# Reshaping a minibinder for a bacterial PRD domain-containing protein

Target, a bacterial PRD domain-containing protein: MVKVTEEMIQYAHTKLNRRLNESLHVSLADHIHYAIERLKKNHLIENSLIWEIKRLYKDEFLVAKDCLEMIEERLHIELPEDEAGFIAMHIINAELNEDMNTTVNITKEVNAILTIVKYHLNMEFDEDSLNFYRFSHAFALFRPASDQ

Starting minibinder: SLLRGARIAKRGLEALQRAEAEGQPRKAARIKRKLKRAVRKLMRWIDSGQSDEEVEEEAEEALEELQEAM

Co-folded model of the target and the binder:
Amino acid sequence: MVKVTEEMIQYAHTKLNRRLNESLHVSLADHIHYAIERLKKNHLIENSLIWEIKRLYKDEFLVAKDCLEMIEERLHIELPEDEAGFIAMHIINAELNEDMNTTVNITKEVNAILTIVKYHLNMEFDEDSLNFYRFSHAFALFRPASDQ
Amino acid sequence: SLLRGARIAKRGLEALQRAEAEGQPRKAARIKRKLKRAVRKLMRWIDSGQSDEEVEEEAEEALEELQEAM
Repeated sequence: MVKVTEEMIQYAHTKLNRRLNESLHVSLADHIHYAIERLKKNHLIENSLIWEIKRLYKDEFLVAKDCLEMIEERLHIELPEDEAGFIAMHIINAELNEDMNTTVNITKEVNAILTIVKYHLNMEFDEDSLNFYRFSHAFALFRPASDQ
Repeated sequence: SLLRGARIAKRGLEALQRAEAEGQPRKAARIKRKLKRAVRKLMRWIDSGQSDEEVEEEAEEALEELQEAM
């Protein structure tokens, strides 16, 4: 567990070439531990921000997907893609030096604003109708997401 | 920061809507033009992975021009 986590962090640092807060060592290891426990219990969770992360932080998301492959190779455990979203969020937190709640709120606010502005200006939309549907509901029914 | 840029774009949209409601078509057209440019630059900055310094500078410049038009 600790060794694979350190390999993941070194990989992320190399690929992103960015400063990562040292808290990532603990937060990522802790997250992976509980992700494995959830998988053993067949407790599937969804990352409600996975599309926003893919759009706004594509490099971090790609690194997180590679980290899932490293976990599978080292531990023989196949985690679902939603866990790549959570891993990416931990990496983003470490880049921003922010907590999870702040990172979630920033991600939601940026995506909501840009979607509203693009829609009003009749600019070209991403063809992902799921993100558009979620934006319409967020604008009308927005409330803070729980920490994930 | 991308959050600061997005918030400026939001204020630009609000200023555009206000100019339209107040019957100021020349101001509205200028704001709309600057806002479209700023959004295009922000999207390009996002597409670059937020790591391209030149693209970041272009986005910030477009946002400043938008703020001046408001």

All structures and outcomes below were computed, so the rankings reflect predictions and not measured affinities.

## Mutant 1

Leu2→His and Leu16→Met both altered the binder's first helix, where Leu2 packed against target Val110 and Leu16 grazed target Leu121. The mutant underperformed the starting design in silico and was dropped. It had no reliable binding pose. Polar histidine may have been a poor partner for valine, but the two swaps were not separated.

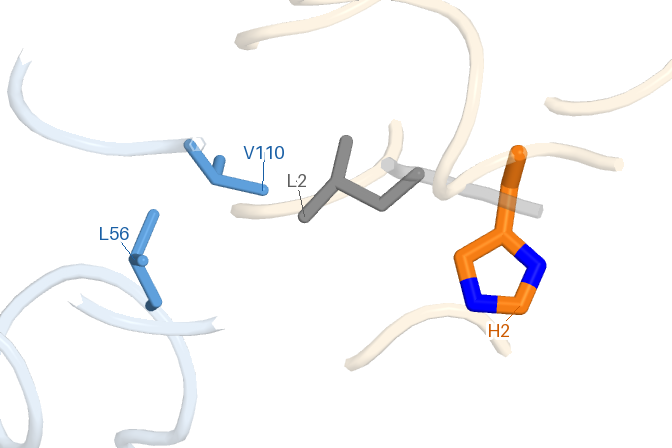
Leu2→His is overlaid on the earlier pose near target Leu56 and Val110, with the old side chain gray, the new one orange and target residues blue. These views use one predicted model apiece and draw its polar contacts as dashes; the text follows the consensus of the predictions, so the two can differ.

## Mutant 2

Gln50→Arg changed a binder loop residue that hydrogen-bonded to the backbone of target Leu56. The mutant was predicted to bind more tightly and became the best design so far. Arginine kept that bond, packed against target Tyr57 and formed salt bridges with target Glu60 and Glu95. It also made a backbone hydrogen bond with target Arg18. Pairing with two acids probably outweighed the repulsion from that nearby positive charge.

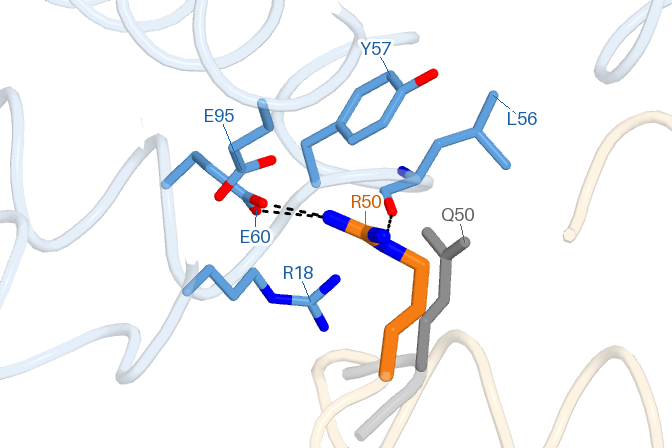
Gln50→Arg is shown with target Arg18, Leu56, Tyr57, Glu60 and Glu95.

## Mutant 3

Leu13→Val shortened a first-helix side chain that rested on target Val117 and His120. This ranked far worse than the best design so far, and Leu13 stayed. The mutant could not be placed with confidence. Valine has less reach and suits helices less well than leucine, and either property could have mattered.

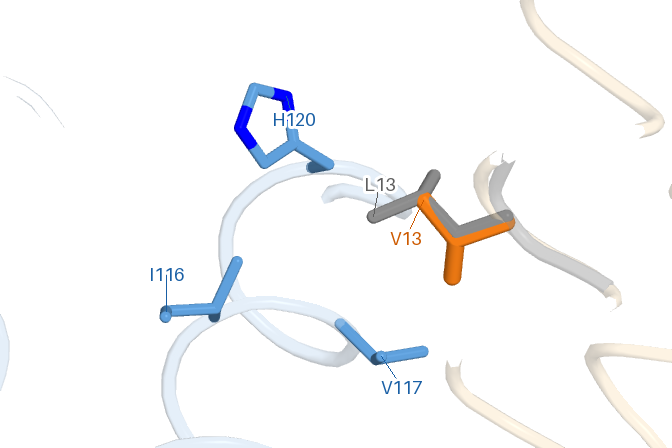
Leu13→Val is overlaid on the earlier pose beside target Ile116, Val117 and His120.

## Mutant 4

Lys10→Gln, Arg50→Gln and Val55→Ala came together. Binder Lys10 lay against target Ile113, Arg50 paired with target Glu60 and Glu95, and Val55, in the third helix, had no steady target contact. The mutant was predicted to bind more weakly and was discarded. Gln10 still met Ile113, and Ala55 made no steady contact either. Gln50 retained contacts with target Leu56 and Tyr57 but lost both salt bridges, the likeliest cost given mutant 2.

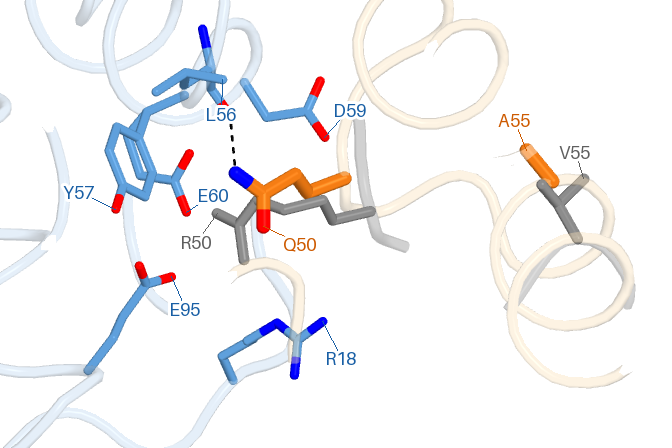
Arg50→Gln and Val55→Ala are shown with target Arg18, Leu56, Tyr57, Asp59, Glu60 and Glu95.

## Mutant 5

Leu35→Pro and Arg40→Gln fell in the binder's second helix. Leu35 packed against target Val117 and Leu121, while Arg40 only brushed target Met123. The pair was predicted to be strongly deleterious and was rejected. No dependable pose emerged. Proline, which lacks the backbone hydrogen a helix needs, was the likelier cause, though it was not tested alone.

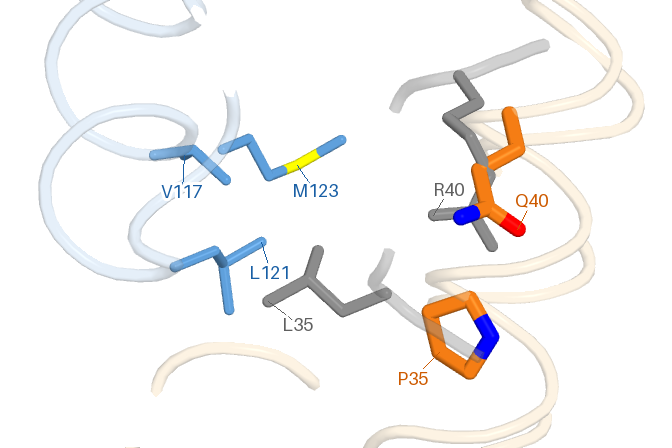
Leu35→Pro and Arg40→Gln are overlaid on the earlier pose near target Val117, Leu121 and Met123.

## Mutant 6

Leu42→Tyr enlarged a second-helix residue lightly touching target Leu114, and Arg50→Glu reversed the charge facing target Glu60 and Glu95. The mutant underperformed by a wide margin in silico, so neither swap was kept. Its placement was uncertain. Glutamate could have repelled the two acids, and tyrosine could have crowded the interface.

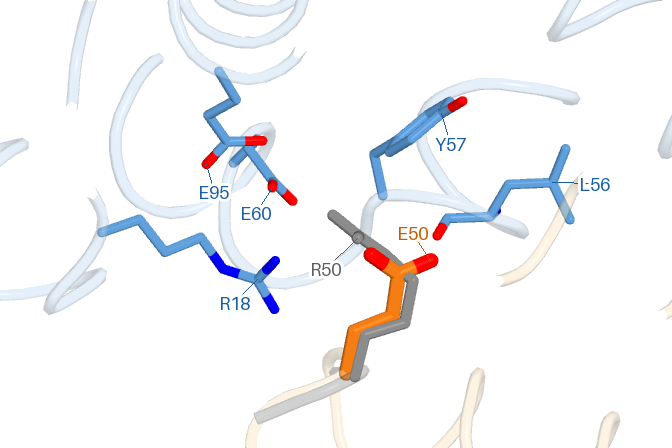
Arg50→Glu is overlaid on the earlier pose among target Arg18, Leu56, Tyr57, Glu60 and Glu95.

## Mutant 7

Leu2→Ile exchanged the binder leucine on target Val110 for its isomer. Predicted binding was much weaker, and leucine was retained. There was no trustworthy pose to inspect. Since isoleucine is just as large and hydrophobic but branches nearer the backbone, the position seemed sensitive to shape.

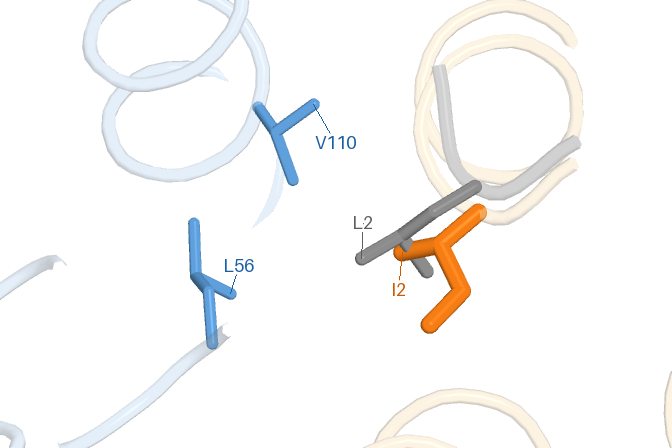
Leu2→Ile is overlaid on the earlier pose beside target Leu56 and Val110.

## Mutant 8

Leu3→Val and Arg7→Tyr lay one turn apart in the first helix. Binder Leu3 nestled against target Ile106, Glu109 and Val110, and Arg7 formed a salt bridge with the same Glu109. The mutant ranked far worse and was set aside. Its pose was unreliable. Shorter hydrophobic reach, loss of the charge pair, or both could have been responsible.

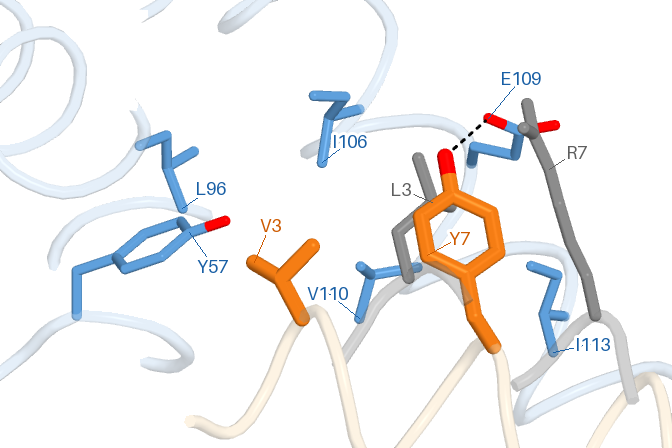
Leu3→Val and Arg7→Tyr are shown with target Tyr57, Leu96, Ile106, Glu109, Val110 and Ile113.

## Mutant 9

Leu2→Phe, Leu3→Phe and Ile46→Leu altered three hydrophobic contacts. The two binder leucines shared target Val110, while Ile46, in the second helix, rested on target Leu56. Together the swaps were predicted to be highly deleterious, and none was adopted. No convincing complex was found. Two adjacent rings may have been too bulky, although a contribution from position 46 could not be excluded.

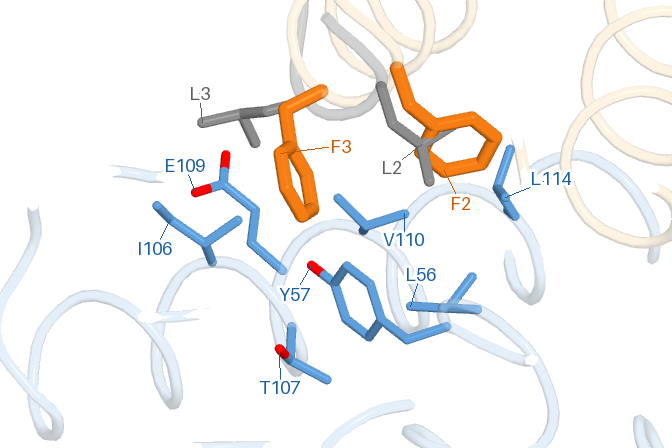
Leu2→Phe and Leu3→Phe are overlaid on the earlier pose near target Leu56, Tyr57, Ile106, Glu109, Val110 and Leu114.

## Mutant 10

Gly49→His added a side chain to the binder loop, where glycine was in marginal contact with target Arg18 and Asp59. The mutant was predicted to bind much more weakly, so glycine remained. The pose was left unresolved. The loop may have needed glycine's backbone freedom, or may have lacked room for a ring.

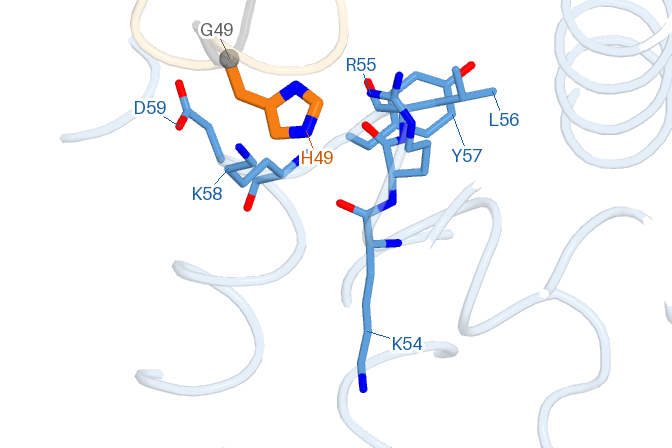
Gly49→His is overlaid on the earlier pose beside target residues Lys54 through Asp59.

## Mutant 11

Met43→Glu placed an acid in the second helix, where methionine only skimmed target Arg55, Leu114 and Lys118. This mutant outperformed the best design so far in silico and replaced it. Glu43 formed salt bridges with Arg55 and Lys118 and also packed along the lysine. The gain probably came from giving two basic target residues a complementary charge.

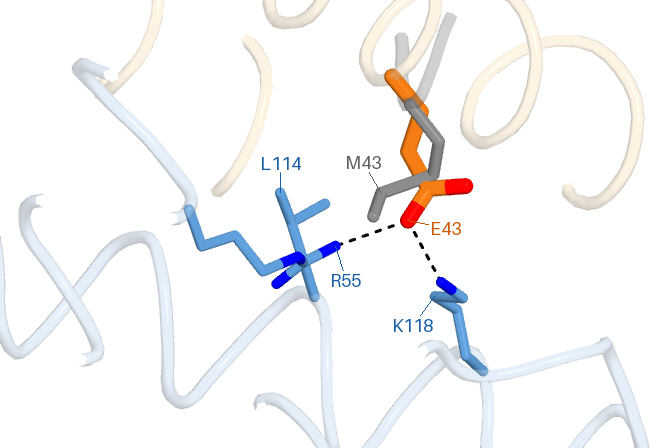
Met43→Glu is shown with target Arg55, Leu114 and Lys118.

## Mutant 12

Arg50→Ser trimmed the binder loop residue that engaged target Leu56, Tyr57, Glu60 and Glu95. It ranked far worse, and arginine was kept. Serine made only a backbone hydrogen bond with target Arg18, and binder Leu2 also lost its packing on target Val110. As with glutamine, the missing salt bridges were a likely cause, here compounded by a much shorter reach.

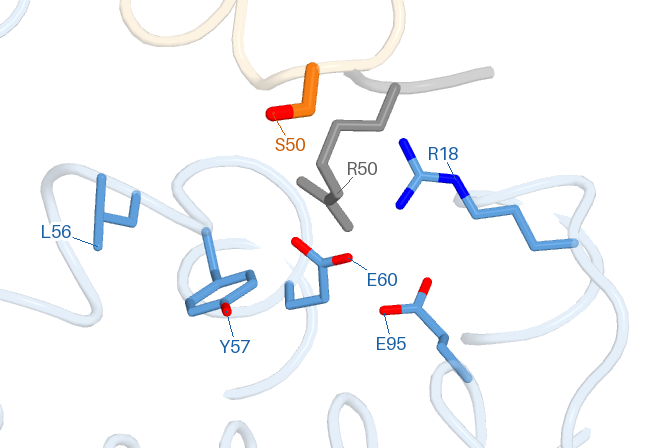
Arg50→Ser is shown with target Arg18, Leu56, Tyr57, Glu60 and Glu95.

## Mutant 13

Val39→Leu and Asp47→Tyr enlarged two second-helix residues. Binder Val39 sat against target Lys118 and Met123, and Asp47 grazed target Lys58. Predicted binding weakened sharply, and both swaps were abandoned. With no credible pose, crowding at position 39 could not be distinguished from the loss of an acid near Lys58.

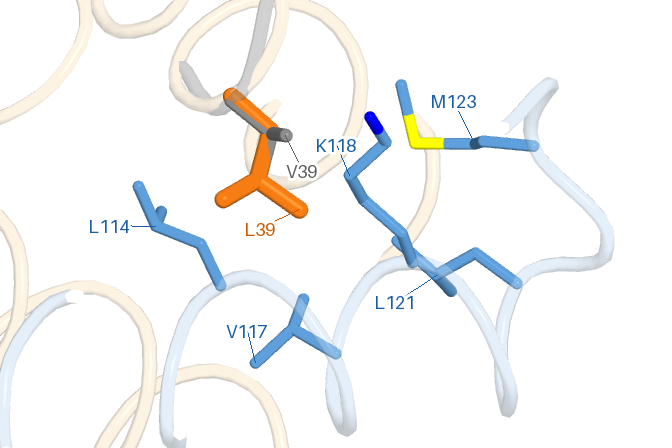
Val39→Leu is overlaid on the earlier pose near target Leu114, Val117, Lys118, Leu121 and Met123.

## Mutant 14

Gln17→Lys was paired with Ala59→Leu. Binder Gln17, in the first helix, had only slight contact with target His120, and Ala59, in the third, had no steady target contact. The pair was predicted to be beneficial and entered the best design so far. Lys17 packed against His120, and binder Leu2 gained a contact with target Tyr57. Leu59 still had no steady target partner but might have firmed up the binder's fold, so neither swap could take sole credit.

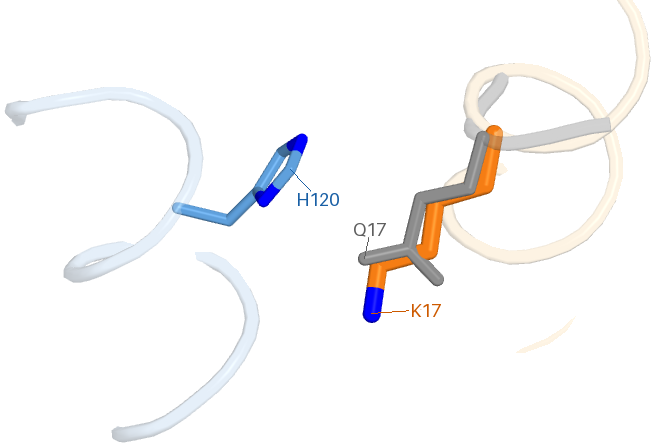
Gln17→Lys is shown beside target His120.

## Mutant 15

Lys10→Arg preserved the charge of the binder residue lying on target Ile113. The swap was predicted to be roughly neutral and was not carried forward. Arginine kept the packing and added a salt bridge with target Glu109. That acid already had a partner in binder Arg7, which may explain why another brought no clear gain.

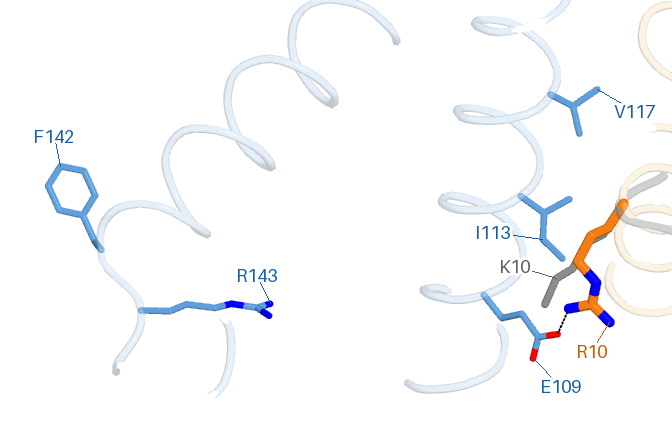
Lys10→Arg is shown with target Glu109, Ile113, Val117, Phe142 and Arg143.

## Mutant 16

Ala9→Ile, Leu35→Phe and Ile46→Val resized three hydrophobic binder residues. Ala9 brushed target Val117, Leu35 packed against target Val117 and Leu121, and Ile46 met target Leu56. The mutant underperformed badly in silico and was dropped. Yet Phe35 and Val46 kept their partners, while Ile9 and binder Val39 now packed against Val117. The contacts did not explain the decline.

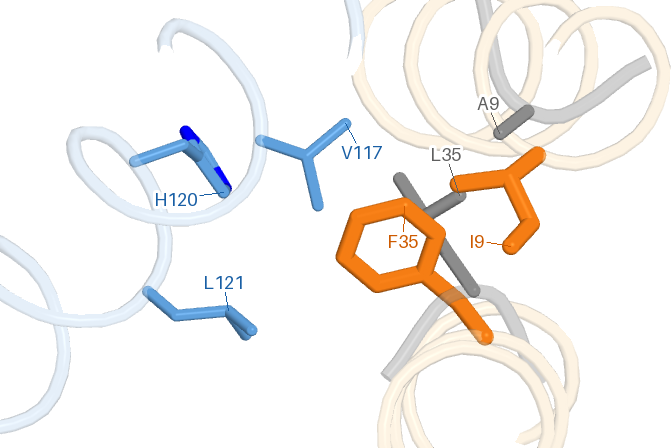
Leu35→Phe and Ala9→Ile are shown with target Val117, His120 and Leu121.

## Mutant 17

Lys32→Arg, Arg40→Glu and Arg44→Glu all lay in the second helix. Binder Lys32 leaned on target Leu121, Arg40 skimmed target Met123, and Arg44 had no steady target contact. The mutant ranked better and became the best design so far. Each new residue behaved much like its predecessor, and binder Lys36 lost its packing on Leu121, so the contacts offered no explanation. Lowering the positive charge of this very basic helix may have helped, but no swap was isolated.

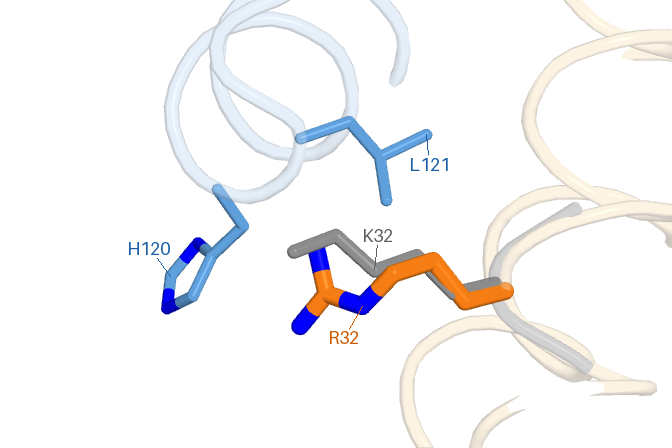
Lys32→Arg is shown with target His120 and Leu121.

## Mutant 18

Arg32→Gln, Glu43→Trp and Gly49→Trp were combined. Binder Arg32 rested on target Leu121, Glu43 bridged target Arg55 and Lys118, and Gly49 made a backbone hydrogen bond with target Arg18. The mutant was predicted to bind far more weakly and was rejected. It yielded no reliable pose. Removing the acid at position 43 and putting a ring at position 49 were both plausible causes, in line with mutants 11 and 10.

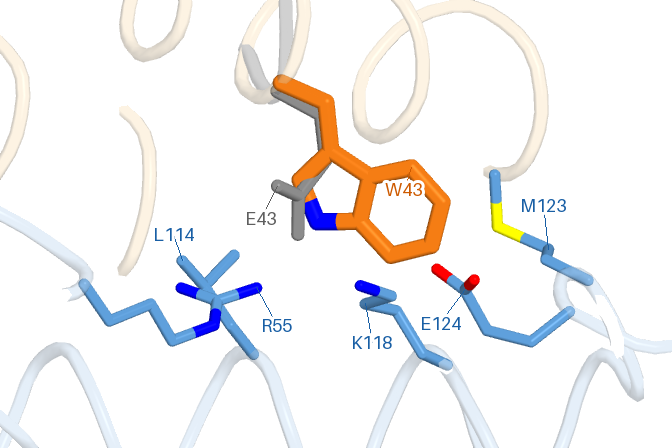
Glu43→Trp is overlaid on the earlier pose near target Arg55, Leu114, Lys118, Met123 and Glu124.

## The resulting design

Mutant 17 was the best overall. It ranked far better than the starting design and had a confidently predicted interface. It carried Gln17→Lys, Lys32→Arg, Arg40→Glu, Met43→Glu, Arg44→Glu, Gln50→Arg and Ala59→Leu.

Final sequence: SLLRGARIAKRGLEALKRAEAEGQPRKAARIRRKLKRAVEKLEEWIDSGRSDEEVEEELEEALEELQEAM

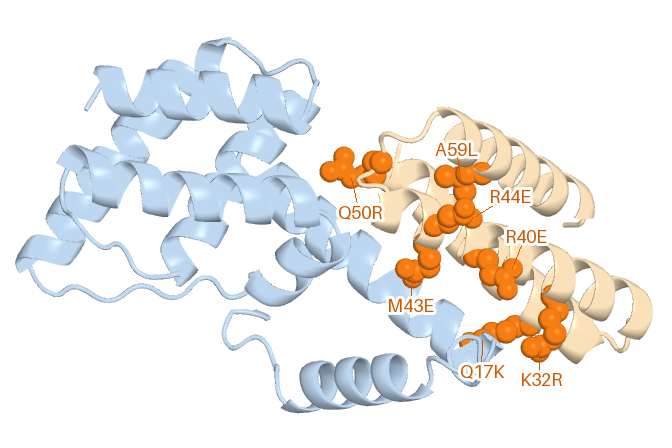
The final complex is shown with the target pale blue, the binder pale orange and side chains that differ from the start as orange spheres.

## What the predictions favored

The predictions favored aliphatic side chains along the target's helical face from Ile106 to Leu121. Binder Leu2, Leu3 and Ala6 gathered around target Val110, Leu13 and Leu35 covered target Val117, and Leu42 met target Leu114. Binder Val39 lay on target Lys118 and Met123, and Ile46 on target Leu56. Long basic side chains at binder positions 10, 17 and 32 rested on target Ile113, His120 and Leu121, respectively.

Around this packing, the predictions favored complementary charge. The clearest cases, each isolated by a single swap, were binder Arg50 facing target Glu60 and Glu95, and binder Glu43 facing target Arg55 and Lys118. Binder Arg7 paired with target Glu109, where a second arginine added no clear benefit.

The predictions argued against replacing binder Leu2 with isoleucine, Leu13 with valine or Gly49 with a bulky residue, and against removing the positive charge at position 50. Proline in the second helix and aromatic replacements at the interface also accompanied large declines, though mostly in mutants with several swaps. Extra contacts alone did not ensure tighter predicted binding.